# Side-chain requirements of a minibinder for a bacterial metal-sulfur cluster assembly factor

The site on this bacterial metal-sulfur cluster assembly factor mixes acidic side chains with exposed hydrocarbon and polar loops. A binder must cover the nonpolar patches while replacing the water it strips from neighboring carboxylates and amides. The starting design, a 93-residue minibinder, faces this surface with two helices.

Target sequence: MANPTSEVIYDALTAVMDPELNLNIVDLGLIYDVKVDEKNEAHVIMTLTSMGCPMGQSIAKDVEQATLGIEGVKDVLVEVTFEPPWNMNMMSDFAKDALGIN

Starting binder sequence: NNDDEELKKRIRRLIRYIIKLIIKIIILTIAAPISLPELIAYYLSAKGSSEGMEEFKKEARRFYYKHIYPLYSAIRRLIFAIEVLRKAIEELQ

Co-folded model of the target and the binder:
């Protein structure tokens, strides 16, 4: 039985899309940290592009489900934070290229 | 010049991104048929009871999020990434 790593979880989270930007949340820089403890329980710390994002609960639910789909993950805690506030420099090179910011 | 070199670097990054995504799509496409017989066997052993069918629904949801959801997402990402690459190549020319 393989133990899940934060790297496997980050990769799985690339499946989670922001429905308005047509970009995945990892490329958007919305995932601040991923931790997996000795009990194979994952803690995903994420943000949203704004505090009033109406899709925030939907995105957080998708993060939870995508992480739970990984073999060996026993449970997931998804924490949404706005510290530090998200900014455009947190996006991957691909996301910046796609949005014309580079 | 410096602008052309930065554009070429961007194009190389885009190509690497697309190649990794194609490989991911291939793996996801192959993995689902391999896992599907186990899901079908689960259904066949579970049918005929409400408890068995509830457990089957949980396994079907896991199968969806492991194989179907990321494949659909990866295809959407690929289509968009190809458009981004096409525009970058046009800028170089």
């Amino acid at each position: 039985m393989a133990n899940p790593t934060s790297e496997v979880i980050y990769d799985a989270l690339t499946a989670v899309m922001d429905p308005e930007l047509n970009l995945n949340i990892v490329d958007l820089g919305l995932i601040y940290d991923v931790k997996v403890d000795e009990k194979n329980e994952a803690h995903v710390i994420m943000t949203l592009t704004s505090m009033g994002c109406p899709m925030g609960q939907s995105i957080a639910k998708d993060v939870e489900q995508a992480t739970l789909g990984i073999e060996g993950v026993k449970d997931v805690l998804v924490e949404v934070t706005f510290e530090p506030p998200w900014n455009m420099n947190m996006m991957s090179d691909f996301a910046k290229d796609a949005l014309g910011i580079n | 010049n410096n602008d052309d070199e930065e554009l070429k670097k961007r194009i190389r990054r885009l190509i690497r991104y697309i190649i990794k995504l194609i490989i991911k799509i291939i793996i996801l496409t192959i993995a689902a048929p391999i896992s599907l017989p186990e899901l079908i066997a689960y259904y066949l052993s579970a049918k005929g009871s409400s408890e068995g069918m509830e457990e089957f629904k949980k396994e079907a949801r896991r199968f969806y999020y492991k194989h179907i959801y990321p494949l659909y997402s990866a295809i959407r990402r690929l289509i968009f990434a190809i458009e981004v690459l096409r525009k970058a190549i046009e800028e170089l020319q």

All structures and effects are computed, not measured, and come from comparing predicted interfaces. Each candidate carries mutations in the binder and is judged against the incumbent, the best design up to that point.

## Polar and aromatic contacts across both helices

Against the target, the K24E+A81E form is predicted to perform far worse than the incumbent. Binder Lys24, on helix 1, forms a salt bridge with target Asp11 and hydrogen-bonds to its backbone and to Thr14. Binder Ala81, on helix 2, rests against target Phe94. The candidate cannot be placed reliably. Charge repulsion at Asp11 and a carboxylate against Phe94 are both plausible causes.

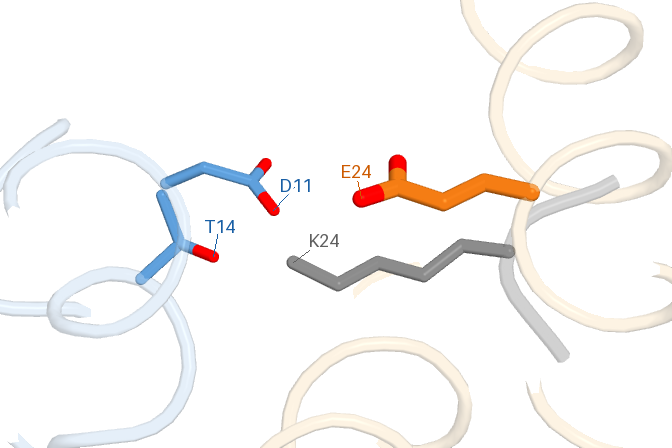
K24E, laid onto the earlier design's pose, is shown with target Asp11 and Thr14 (old side chain gray, new orange, target residues blue). Here and below, any dashes link polar atoms that lie close in one sampled model; the text follows the consensus of the predictions, so the two can differ.

K66E+R76H is annotated as strongly reducing predicted affinity. On helix 2, binder Lys66 grazes target Gly69 and Glu71, while binder Arg76 hydrogen-bonds to target Asn22. No dependable pose emerges. The new glutamate may repel Glu71, and histidine may fall short of Asn22, but neither mutation is isolated.

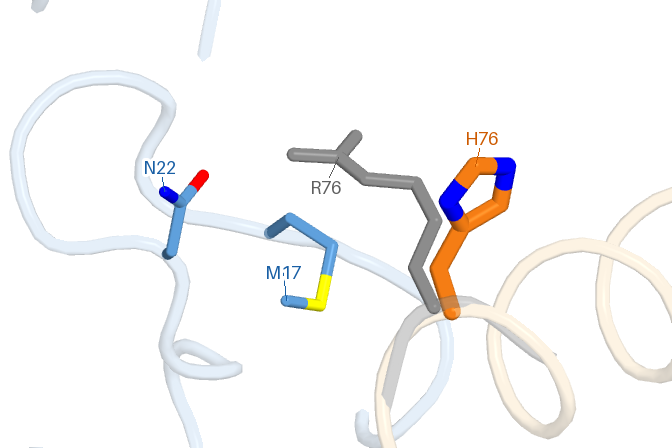
R76H is shown with target Met17 and Asn22.

In terms of modelled binding, R13L is a large step backward. Binder Arg13, on helix 1, lies against target Asp93 and forms a salt bridge with Asp97, whereas leucine makes no lasting contact. Binder Phe80 also leaves target Phe94, although binder Arg62 gains a backbone hydrogen bond to target Leu68 and binder Tyr69 meets target Asp62. This single mutation suggests that the acidic patch needs a long, cationic partner.

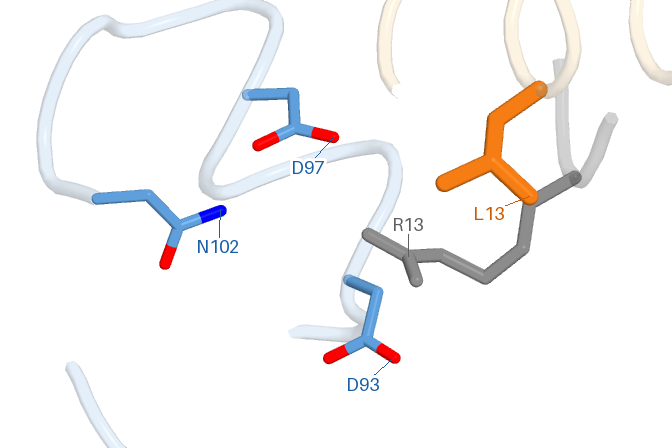
R13L is shown with target Asp93, Asp97 and Asn102.

For K24M+F80Y, the computed call on binding is strongly unfavorable. Methionine cannot reproduce the salt bridge from binder Lys24 to target Asp11. Tyrosine adds a hydroxyl where binder Phe80, on helix 2, fits against nonpolar target Leu23, Phe94 and Ala98. Either could contribute, and the model offers no trustworthy pose to distinguish them.

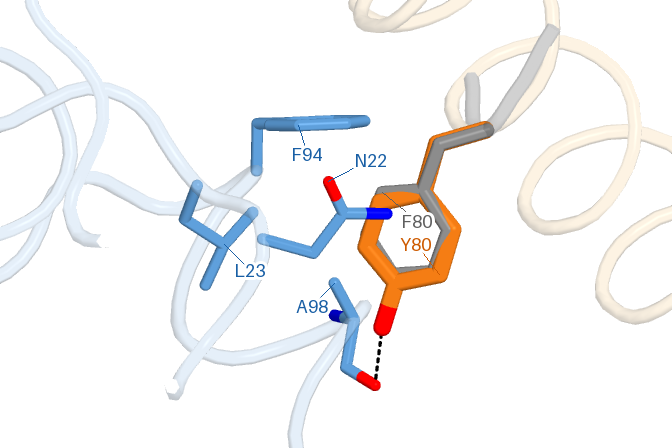
F80Y is shown with target Asn22, Leu23, Phe94 and Ala98.

The Y17V form is expected to bind far less well than the incumbent. Binder Tyr17, on helix 1, both hydrogen-bonds to target Asp27 and packs against Phe94. With valine, the binder's placement becomes uncertain, probably because a short side chain without a donor cannot span these partners.

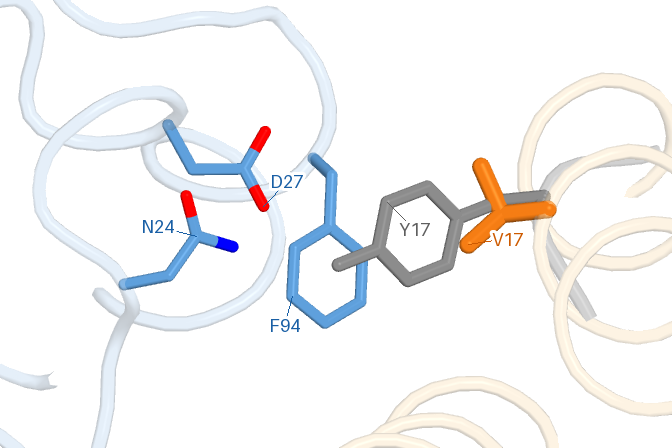
Y17V, laid onto the earlier design's pose, is shown with target Asn24, Asp27 and Phe94.

## Helix 2 and the target's loops

The predicted annotation for K66R+Y69F is affinity-enhancing. Binder Arg66 settles against target Glu71, which lysine only brushed. Binder Phe69 keeps tyrosine's contact with target Ala15 and adds Val16 and Asp62. Arginine's reach and a less polar ring may both improve the fit, so the credit belongs to the pair. This candidate becomes the incumbent.

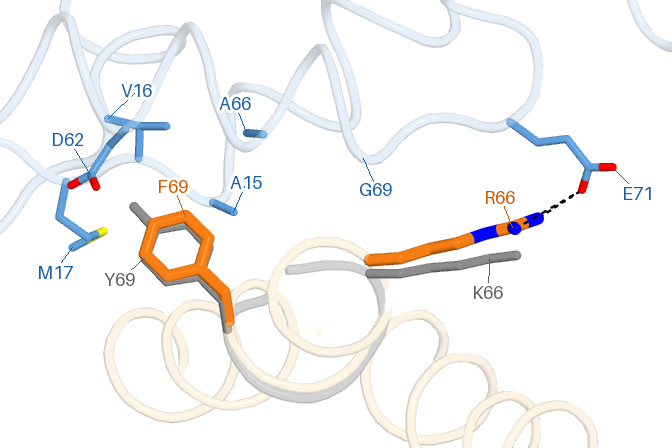
Y69F and K66R are shown with target Ala15, Val16, Asp62, Gly69 and Glu71.

For predicted binding, Y17H+A81W is a major setback. Binder His17 retains target Phe94 but loses Asp27. Binder Trp81 extends alanine's contact with Phe94 to target Leu23 and Ala98. Meanwhile, binder Arg13 leaves target Asp93, binder Val84 leaves Ala98, and binder Lys24 loses its backbone hydrogen bond to Asp11. The indole may crowd the interface, or the missing Asp27 bond may dominate.

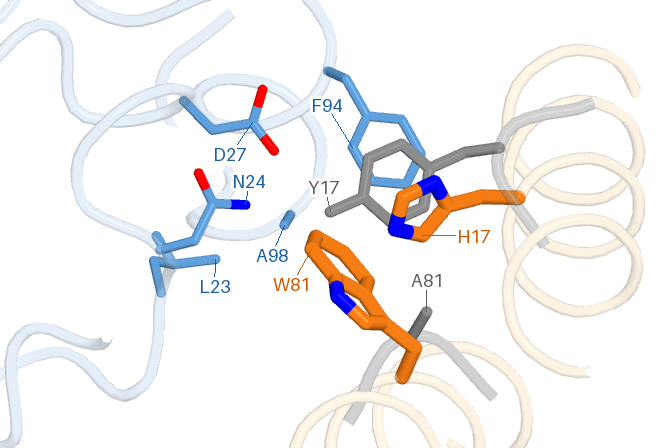
A81W and Y17H are shown with target Leu23, Asp27, Phe94 and Ala98.

Evaluated for its modelled effect on binding, R76F is unfavorable. In the incumbent, binder Arg76 packs against target Met17. Phenylalanine keeps that contact and adds Asn22, and binder Arg77 gains a hydrogen bond to the target Thr14 backbone. These gains do not explain the decline, though a flexible, charged side chain may suit this loop better than a ring.

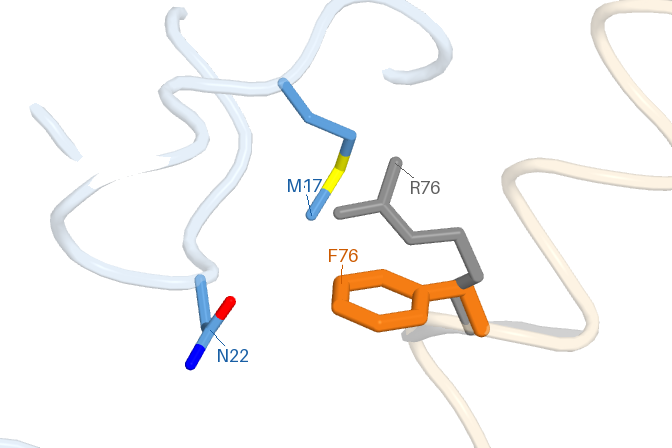
R76F is shown with target Met17 and Asn22.

R76L+F80Y is predicted to perform worse than the incumbent. Binder Leu76 loses arginine's hold on target Met17. Binder Tyr80 keeps target Asn22, Leu23 and Ala98 but gives up Phe94. Binder Arg77 again bonds to the Thr14 backbone. Reduced nonpolar packing is a reasonable explanation, without singling out either mutation.

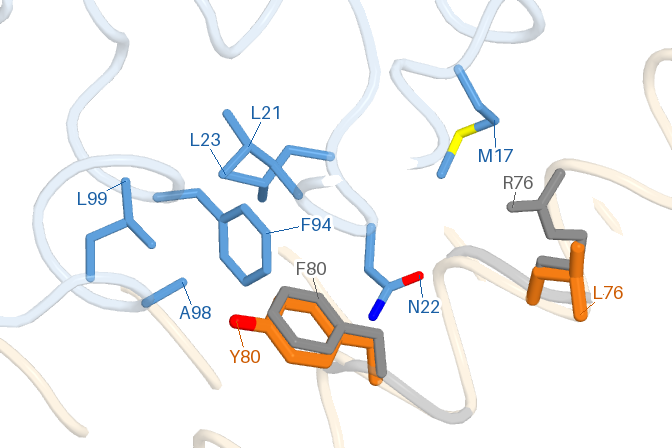
F80Y and R76L are shown with target Met17, Asn22, Leu23, Phe94 and Ala98.

R77Q is annotated as enhancing computed affinity. Binder Arg77 hydrogen-bonds to target Thr14 and packs against Met17 and Asn24. Glutamine preserves the packing, bonds to the Thr14 backbone and adds a hydrogen bond to Asn24. An amide can both donate and accept, which may suit these neutral partners and outweigh the loss of binder Lys24's backbone bond to target Asp11. R77Q is carried forward.

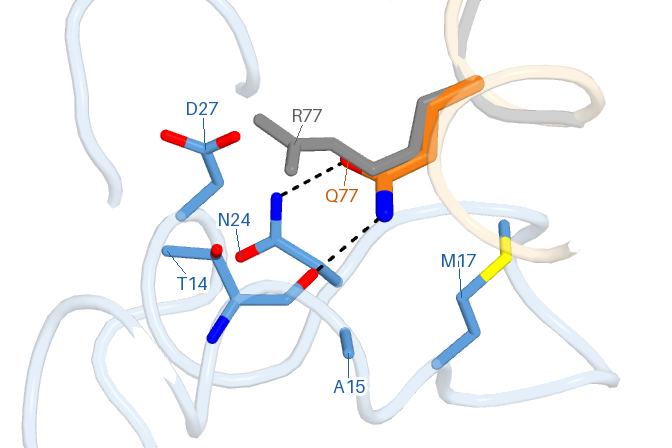
R77Q is shown with target Thr14, Met17 and Asn24.

## Helix 1 and the rim of the interface

In terms of expected binding, L14I+E83Q is an improvement. Binder Ile14 keeps leucine's contact with target Phe94 and adds Asp97. Binder position 83, on helix 2, has no persistent partner before or after. Binder Arg10 gains a salt bridge to target Asp97 and a hydrogen bond to the Asn102 backbone, and binder Val84 reaches Phe94. Repacking by isoleucine and one less negative charge facing an acidic target could each help. Both mutations join the incumbent.

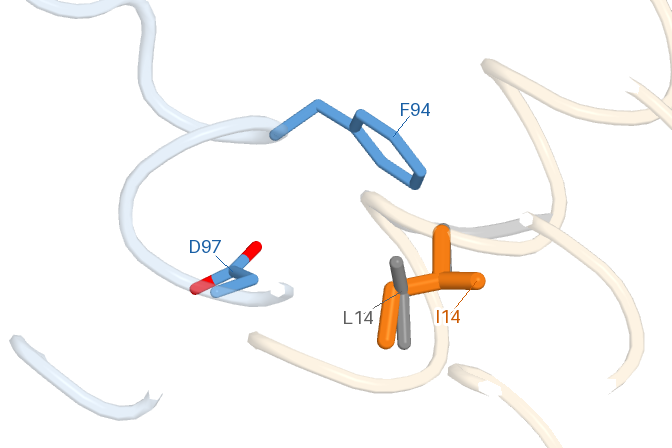
L14I is shown with target Phe94 and Asp97.

The computed call on R61K is neutral for binding. Arginine and lysine at this helix 2 position both merely skim target Gln65, so keeping the charge at the rim apparently changes little. The incumbent stands.

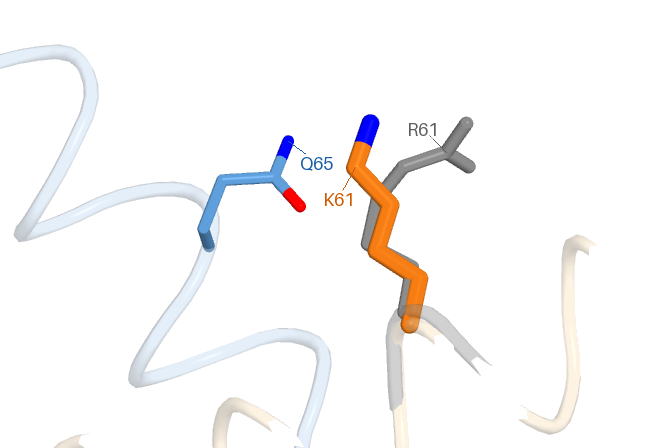
R61K is shown with target Gln65.

Against the target, the Y17W+P70A form is modelled to perform worse than the incumbent. Binder Trp17 packs against target Leu23, Phe94 and Ala98 but abandons Asp27. Binder position 70, on helix 2, only grazes target Ala15 either way. Binder Arg10 trades its Asp97 salt bridge and Asn102 bond for a backbone bond to Asp97, and binder Arg13 leaves target Asp93. Extra packing seems not to repay the lost polar contacts, although replacing proline may also alter the helix.

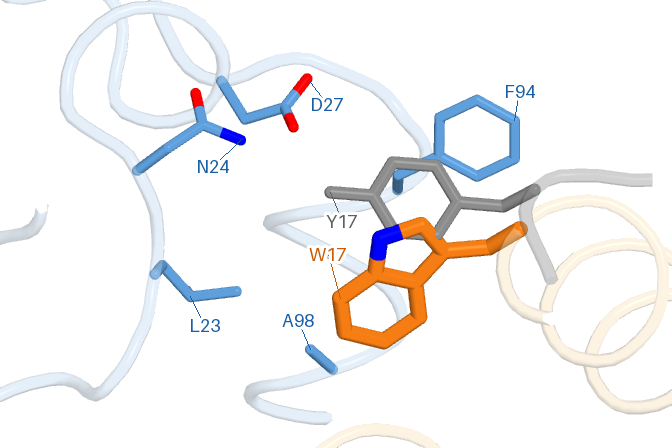
Y17W is shown with target Leu23, Asp27, Phe94 and Ala98.

The annotation for K24R is affinity-neutral in the prediction. Binder Arg24 keeps the salt bridge to target Asp11 but drops the hydrogen bond to Thr14, suggesting that charge is the more important feature. Lysine stays.

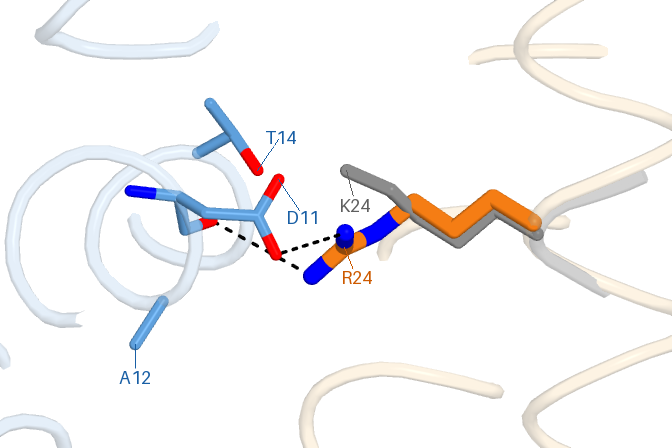
K24R is shown with target Asp11, Ala12 and Thr14.

For predicted binding, Y17K+K24R is neither a gain nor a loss. Binder Lys17 replaces tyrosine's hydrogen bond to target Asp27 with a salt bridge and still packs against Phe94. Binder Arg24 holds target Asp11, while binder Val84 slips off Phe94. Since K24R alone is neutral, lysine appears to perform both of tyrosine's roles. The incumbent is unchanged.

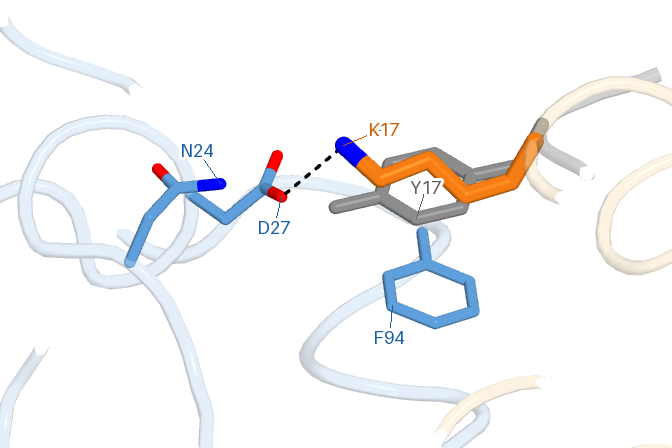
Y17K is shown with target Asn24, Asp27 and Phe94.

Assessed for its computed effect on binding, K24R+R62K is neutral. Binder Arg24 again pairs with target Asp11, and binder position 62, on helix 2, stays in glancing contact with target Leu68 and Gly69. Binder Arg10 loses its bond to the target Asn102 backbone, apparently at little cost. Neither mutation is retained.

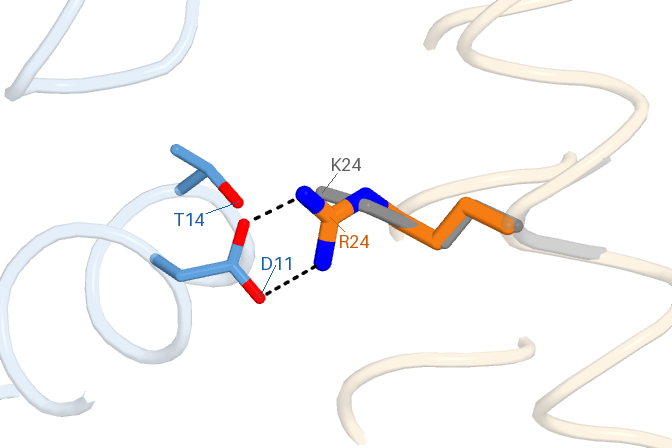
K24R is shown with target Asp11 and Thr14.

The K24R+I27R form is expected to bind on a par with the incumbent, which remains in place. The salt bridge to target Asp11 persists, and binder position 27, on helix 1, finds no stable partner as isoleucine or arginine. Added positive charge without a partner seems to offer nothing here.

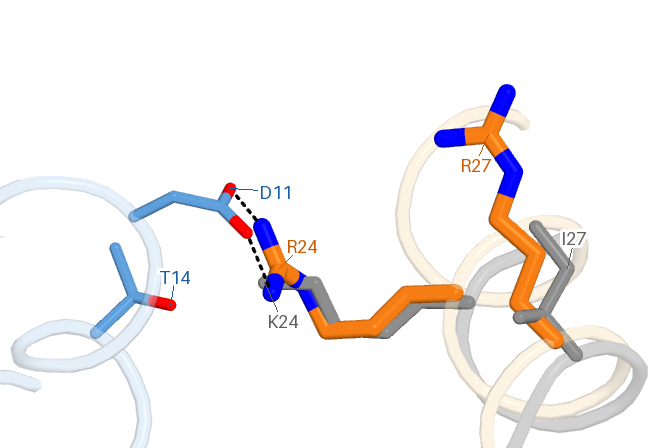
K24R and I27R are shown with target Asp11 and Thr14.

I14V+R62K is annotated as neutral for predicted affinity and is not adopted. The smaller binder Val14 keeps target Phe94 but loses Asp97. Binder Lys62 brushes only target Gly69, and binder Arg66 leaves target Glu71. These lost contacts appear dispensable in this setting.

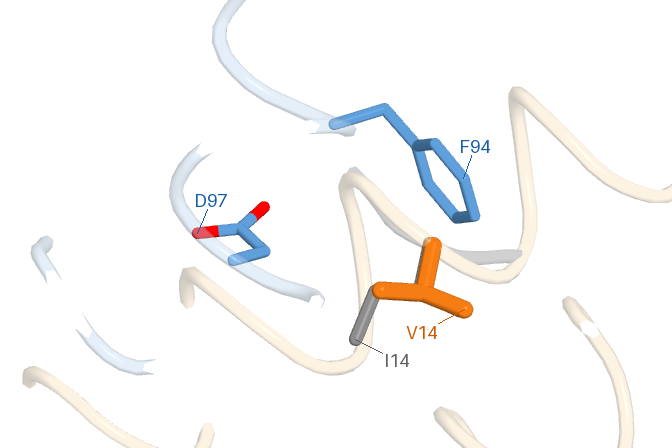
I14V is shown with target Phe94 and Asp97.

## The interface as a whole

The best design carries L14I+K66R+Y69F+R77Q+E83Q. It is predicted to bind far better than the starting design, with a confidently modelled interface.

Final binder sequence: NNDDEELKKRIRRIIRYIIKLIIKIIILTIAAPISLPELIAYYLSAKGSSEGMEEFKKEARRFYYRHIFPLYSAIRQLIFAIQVLRKAIEELQ

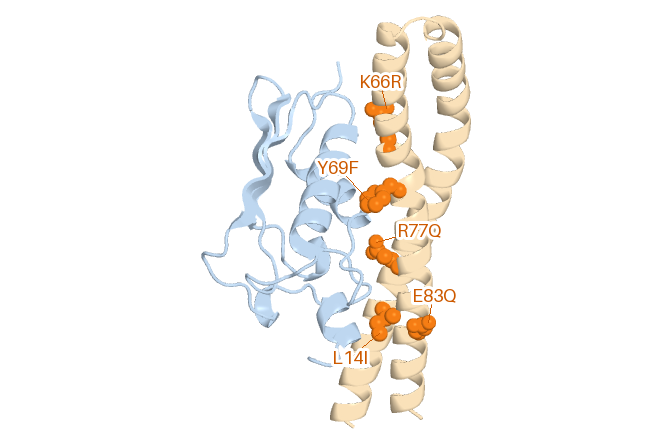
The final complex is shown with the target in pale blue, the binder in pale orange and side chains that differ from the start as orange spheres.

On helix 1, the predictions favor cations facing acids: binder Arg10 and Arg13 at target Asp97, and lysine or arginine at binder position 24 opposite target Asp11. Binder position 17 suits a long side chain that engages target Asp27 while touching Phe94, as tyrosine and lysine do. Position 14 accommodates isoleucine or valine against that same ring.

On helix 2, they favor binder Phe80, Ala81 and Val84 over the patch formed by target Leu23, Phe94 and Ala98. They also favor binder Gln77 between target Thr14 and Asn24, binder Arg76 against target Met17, and, as a pair, binder Arg66 near target Glu71 with binder Phe69 over target Ala15 and Val16.

The predictions argue against uncapping the target's acids and against assuming that larger hydrophobic side chains help. With less certainty, because the evidence comes from paired mutations, they also disfavor acids at binder positions 24, 66 and 81 and tyrosine at position 80.